The target is uroporphyrin-III C-methyltransferase: MSMITIKRVYSDPEDADGFRVLVDRIWPRGMSKENAKLDLWMKDVAPSNELRKWFSHDPDKWDEFKTRYLKELEDKKELITHLKSLEYTNKTLTLIYSARDEKHNNAVVLRELLNKTLGD

The starting binder is a nanobody: EVQLVESGGGLVQPGGSLRLSCAASGFTFSDYIMSWVRQAPGKGLEWIGTIYLRGFTLYNPSLKSLVTISRDNSKNTLYLQMNSLRAEDTATYYCAAADLTYIYPKISQYDYWGQGTTVTVSS

Modelled complex:
Amino acid sequence: MSMITIKRVYSDPEDADGFRVLVDRIWPRGMSKENAKLDLWMKDVAPSNELRKWFSHDPDKWDEFKTRYLKELEDKKELITHLKSLEYTNKTLTLIYSARDEKHNNAVVLRELLNKTLGD
Amino acid sequence: EVQLVESGGGLVQPGGSLRLSCAASGFTFSDYIMSWVRQAPGKGLEWIGTIYLRGFTLYNPSLKSLVTISRDNSKNTLYLQMNSLRAEDTATYYCAAADLTYIYPKISQYDYWGQGTTVTVSS
Repeated sequence: MSMITIKRVYSDPEDADGFRVLVDRIWPRGMSKENAKLDLWMKDVAPSNELRKWFSHDPDKWDEFKTRYLKELEDKKELITHLKSLEYTNKTLTLIYSARDEKHNNAVVLRELLNKTLGD
Repeated sequence: EVQLVESGGGLVQPGGSLRLSCAASGFTFSDYIMSWVRQAPGKGLEWIGTIYLRGFTLYNPSLKSLVTISRDNSKNTLYLQMNSLRAEDTATYYCAAADLTYIYPKISQYDYWGQGTTVTVSS
């Protein structure tokens, strides 16, 4: 049985996190590679710079952000397949993000997509 | 100068086991995702598996039961353990390195490659 979780990059790493993948396009400010404890930085799965700048973490834009980001991800099936393989193989996949808003960020959308995608 | 040097290849009987090593120098080994790739005579490159910075692994499903990849960051060395070898496992085996931003086991995304070590499985 496997699971996908999300966690802010500034929260303490835990063994229970399993495989830790950063899903932001830009490296988190003030974070060293040593302290981040990442296994992979999958910058190309992140929202485009245009979408990120338009959203600006504005909760009023959340529904439209989700729609637009999911549309961008339609062109990223290879990356989604890779993430599902990592989840299945390692039992826990943790999507790491830097945004302050824990409810309205790219990792939330990506987790929802991955949970609807059959792994193998 | 970056170098990846495979060793441990040779002739082995069917059903045998073999452990390959890949010694790395000239870069910060612990910052790199490492993979094993092989090429049978007359065939294309076949991805074997990948080991990530903290030791998590992902394997080619067709080889998963036959191989184990490990790394020792203190010795800058990558390992491939192969068991129950068959004639079709005859190939040149390469180690390869990609930085943290490696997205998928695509052969074109590796930054550094070794020269390869040849394994021949024959009675």

Numbering runs sequentially along each chain, not by an antibody scheme. The binder's CDR2 loop sets Tyr52 and Phe56 against target Phe19, and Arg54 against target Asp39. Its CDR3 loop meets target Leu40, Trp41, Asp44 and the helix bearing His82.

Structures and outcomes here are all computed, with nothing measured in a lab. Each round tests a pair of binder swaps against the incumbent, the best design so far.

How do Y52F and F56Y change binding? They sharply erode predicted binding. Phe52 stays against target Phe19 and Leu86 but lacks the hydroxyl that bonded to His82. Tyr56 adds a hydrogen bond to the target's Gly18 backbone, while binder Arg54 loses its bond to target Lys37. The lost bonds may matter, but neither swap can be blamed alone.

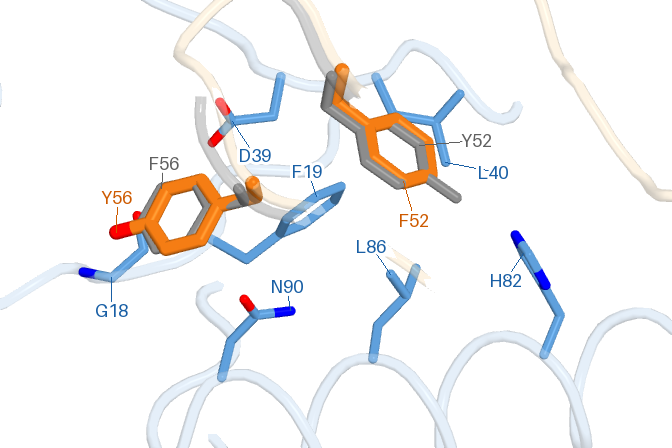
Y52F and F56Y near target Phe19 and His82, with old side chains gray, new ones orange and target residues blue. Throughout, dashed lines are the polar contacts of just the one model drawn; the text goes by what most predictions agree on, which may be fewer bonds.

What verdict do Y52F and I103Y earn? Neutral; predicted binding is about flat. Both positions give up hydrogen bonds to target His82, and Tyr103 leaves target Asp44 and Leu79 to lean on that histidine. Its aromatic ring may offset the losses. The starting design stays.

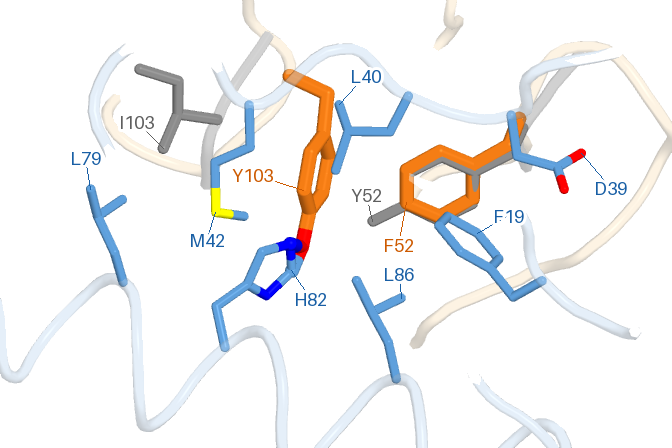
Y52F and I103Y with target Phe19, Leu79 and His82.

Do Y52Q and K106Y improve binding? No, the prediction is far worse. Tyr52 lay against target Phe19 and Leu86, whereas Lys106 only grazed target Glu78. The variant cannot be placed reliably, so it is only an inference that polar glutamine suits this greasy patch poorly.

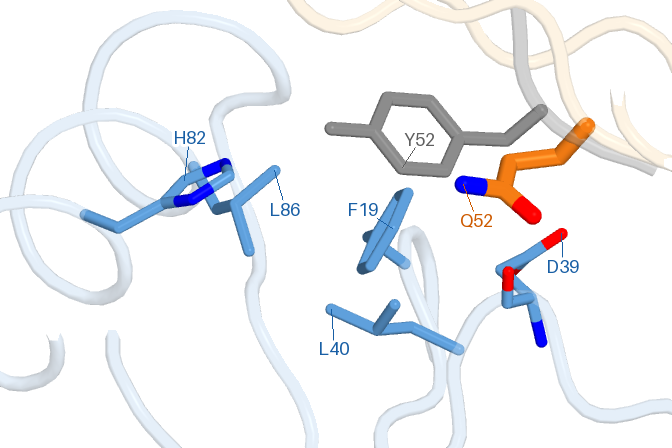
Y52Q with target Phe19, His82 and Leu86.

What effect is expected from F56Y and Q109G? None. Tyr56 covers the same target residues as phenylalanine, suggesting room for a hydroxyl, and position 109 makes no lasting contact either way. Binder Leu53 gains a backbone bond to target Asp39, while Thr101 slips off target Trp41 and Lys43. Neither swap is kept.

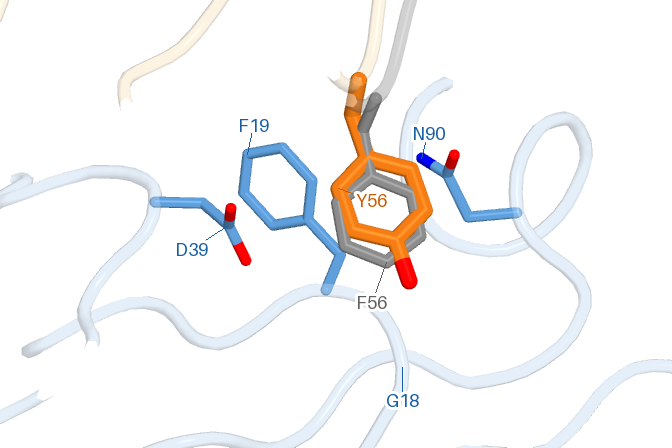
F56Y with target Gly18, Phe19, Asp39 and Asn90.

What do Y104F and I107L do to binding? They leave the prediction much as it is. Without its hydroxyl, the ring at 104 no longer rests steadily on target His82, and position 107 stays out of contact. That ring contact seems dispensable here, but the incumbent stands.

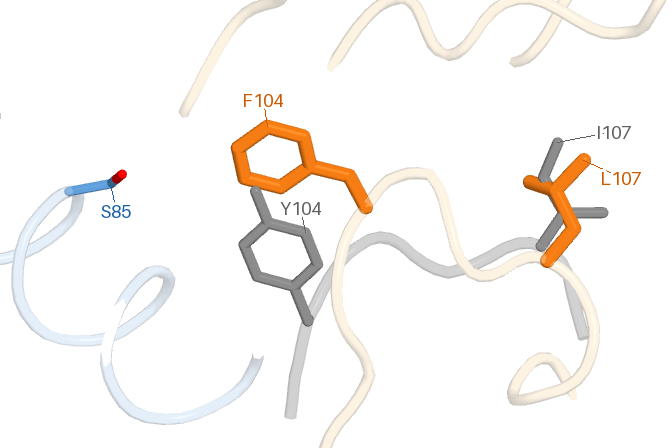
Y104F and I107L with target Ser85, the old binder overlaid on the new pose.

How would you judge Y52D and T101R? Very unfavourable; predicted binding plunges, leaving no dependable structure. Aspartate replaces a ring beside target Phe19 with a negative charge, and arginine adds bulk where threonine touched target Trp41 and the positive Lys43. Either could be responsible.

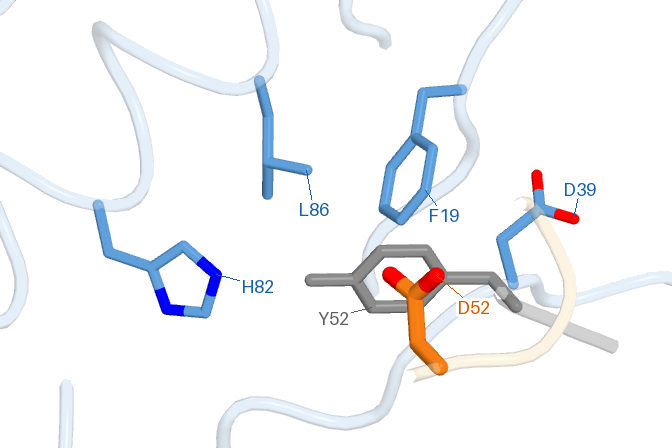
Y52D with target Phe19, Asp39 and Leu86.

Is binding better with R54P and F56Y? No, it is predicted to be far weaker, and the binder's placement is uncertain. Arg54 formed a salt bridge with target Asp39 and hydrogen bonds to the Gly18 and Lys37 backbones. Proline offers neither and constrains the loop, making it the likelier cause.

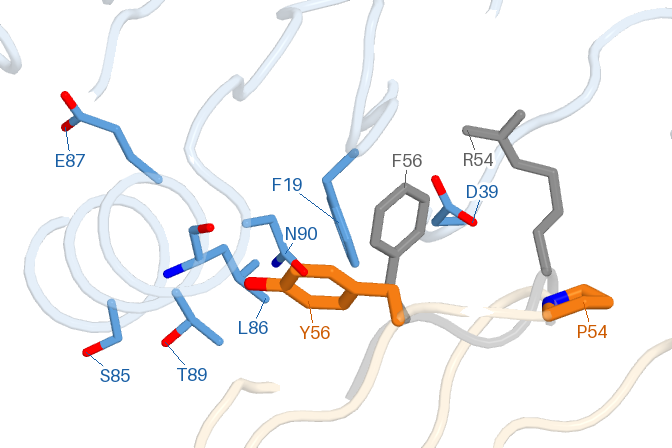
R54P and F56Y overlaid on the earlier design's pose, with target Phe19, Asp39 and Asn90.

Which word describes the effect of R54N and K106R? Decline, and a steep predicted one. No trustworthy pose emerges. Position 106 keeps its charge and hardly met the target before, so suspicion falls on Asn54, which is short, neutral and unable to form the salt bridge.

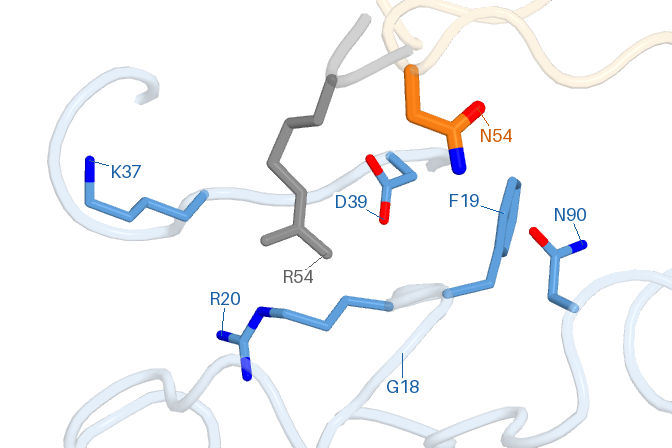
R54N with target Gly18, Lys37 and Asp39.

How does binding respond to Y52L and P105N? It erodes badly in the model. Leu52 touches target Phe19 and Leu40 but loses Leu86 and the His82 bond, and Asn105 loses proline's faint touch on that histidine. Other CDR2 contacts loosen too. Leucine may be too small, and a new salt bridge from binder Asp99 to target Lys33 brings no rescue.

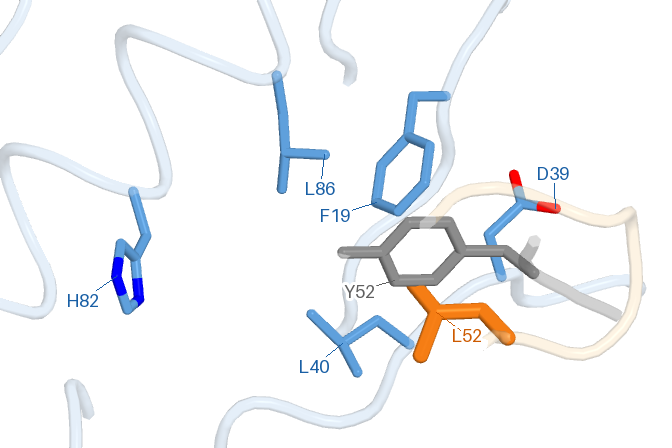
Y52L with target Phe19, Leu40 and Leu86.

What is the verdict on L100I and Y102W? Favourable; predicted binding rises. Ile100 keeps the backbone hydrogen bond to target Trp41 but sheds Trp27 and Leu40. The larger Trp102 brushes target Leu40, as tyrosine did, and now His82. These contacts do not explain the gain. Both swaps enter the incumbent.

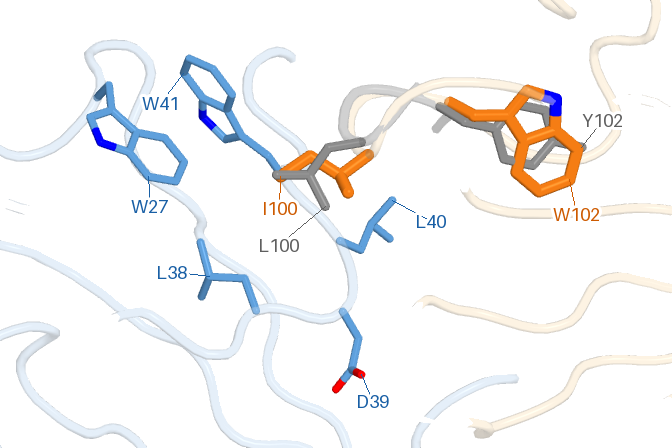
L100I and Y102W with target Trp27, Leu40 and Trp41.

Do P105G and I107L strengthen binding? Yes, in the prediction. Neither position holds the target before or after, yet binder Trp102 now settles against target His82. Trading rigid proline for flexible glycine may let the loop adjust, though Leu107 could contribute. Both are carried forward.

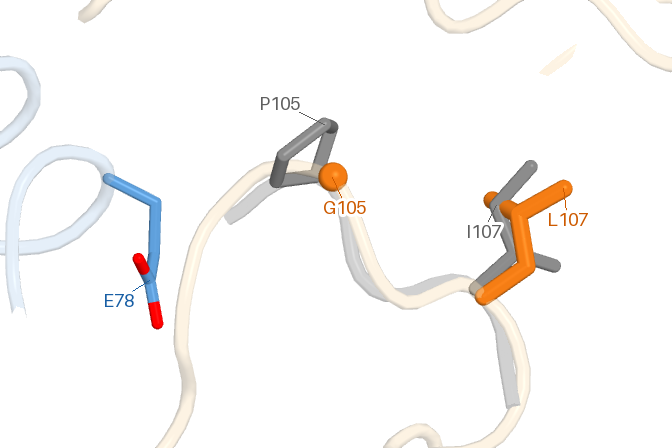
P105G and I107L with target Glu78.

What follows from I100L and W102Y? Decline, the model says. Leu100 regains target Trp27, Tyr102 still meets target His82, and binder Lys106 gains a salt bridge to target Glu78. The added contacts do not explain the drop, but this reversal supports keeping Ile100 and Trp102 as a pair.

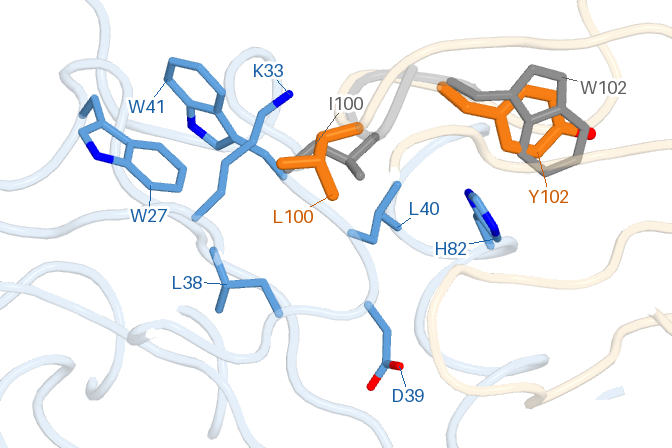
I100L and W102Y with target Trp27, Trp41 and His82.

How do F56R and I100V alter binding? They greatly weaken it in the model. Arg56 gains a salt bridge to target Asp39 and hydrogen bonds to Gly18 and Asn90, while Val100 still touches target Trp41 but loses the backbone bond. The new polar links apparently cannot replace the aromatic ring, the fit at 100, or both.

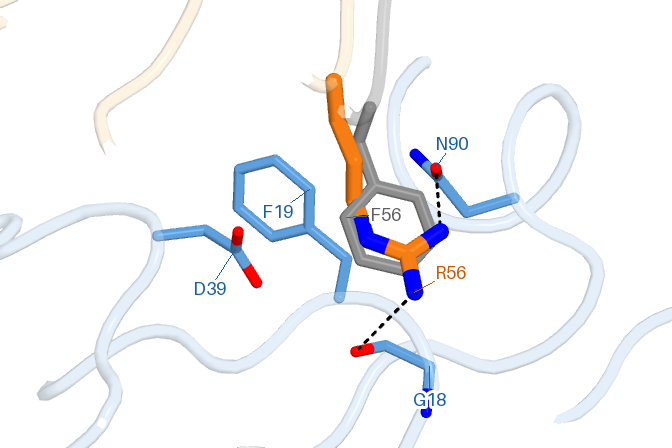
F56R with target Gly18, Phe19, Asp39 and Asn90.

How would you rate I103R and Q109N? Favourable; computed binding goes up. Position 103 trades a hydrophobic contact with target Leu79 for a salt bridge to Asp44, and binder Ile100 picks up target Leu40. Position 109 remains out of contact, so the charge pairing is the likelier cause, though it is not tested alone. Both swaps join the incumbent.

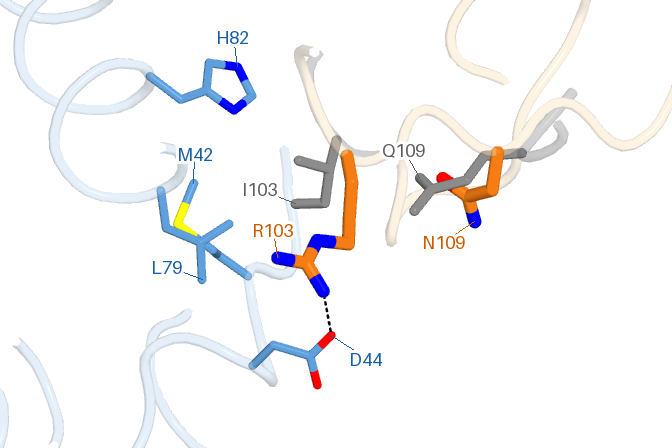
I103R and Q109N with target Asp44 and Leu79.

Do F56N and W102R help binding? No, they make the prediction far worse. Asn56 bonds to target Asn90 and still touches Phe19, but no longer covers Gly18 or Asp39. Arg102 leaves target His82, and Ile100 loses its backbone bond to target Trp41. Broad rings may fit these surfaces better than polar side chains.

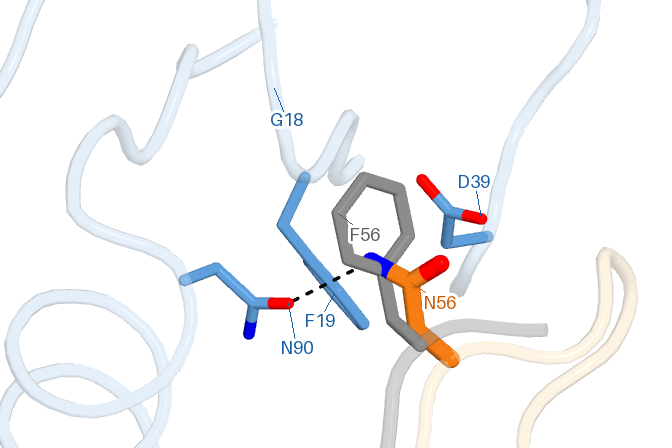
F56N with target Phe19, Asp39 and Asn90.

What word sums up R54K and Y104E? Decline, predicted to be large. Lys54 keeps the charge but only skims the target, suggesting that arginine's reach and forked hydrogen-bonding head matter. Glu104 leaves target His82 for Asp44, making a backbone hydrogen bond but bringing like charges together, and binder Arg103 loses its salt bridge. Either swap could do the damage.

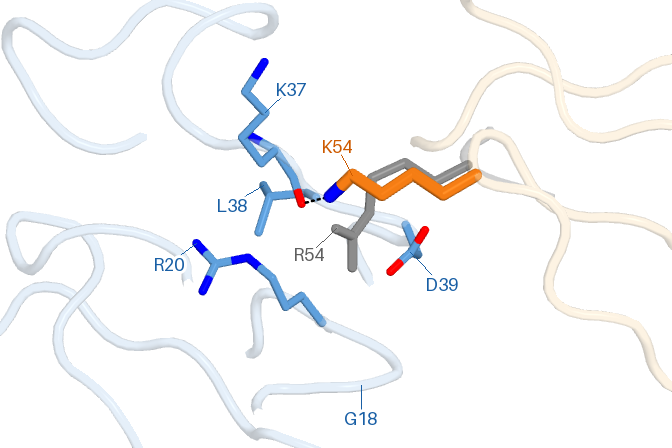
R54K with target Arg20, Lys37 and Asp39.

The best design carries L100I, Y102W, I103R, P105G, I107L and Q109N, and is predicted to bind far better than the start, with a confidently modelled interface.

Its sequence is: EVQLVESGGGLVQPGGSLRLSCAASGFTFSDYIMSWVRQAPGKGLEWIGTIYLRGFTLYNPSLKSLVTISRDNSKNTLYLQMNSLRAEDTATYYCAAADITWRYGKLSNYDYWGQGTTVTVSS

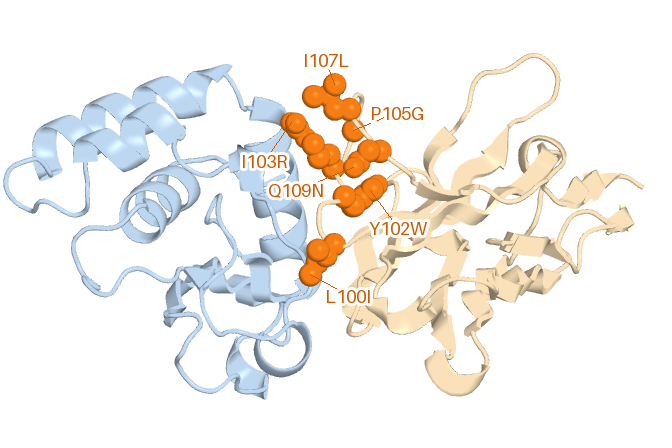
The final complex, with target pale blue, binder pale orange and side chains changed from the start as orange spheres.

The predictions favor leaving CDR2 intact: Tyr52 against target Phe19, Leu86 and His82, an aromatic ring at 56 over target Gly18 and Phe19, and Arg54 gripping target Asp39 and the nearby backbone. Every variant that replaces Arg54, or removes the ring at 52 or 56, fares far worse, though each carries a second swap. Even Y52F and F56Y, each tolerated in another pairing, do poorly together.

In CDR3, they favor Ile100 bonded backbone to backbone with target Trp41, a broad Trp102 against target His82, and a positive Arg103 facing target Asp44, with Gly105 and Leu107 perhaps helping indirectly. They argue against an acidic side chain near target Asp44, and against trading aromatic packing for polar groups just to add hydrogen bonds.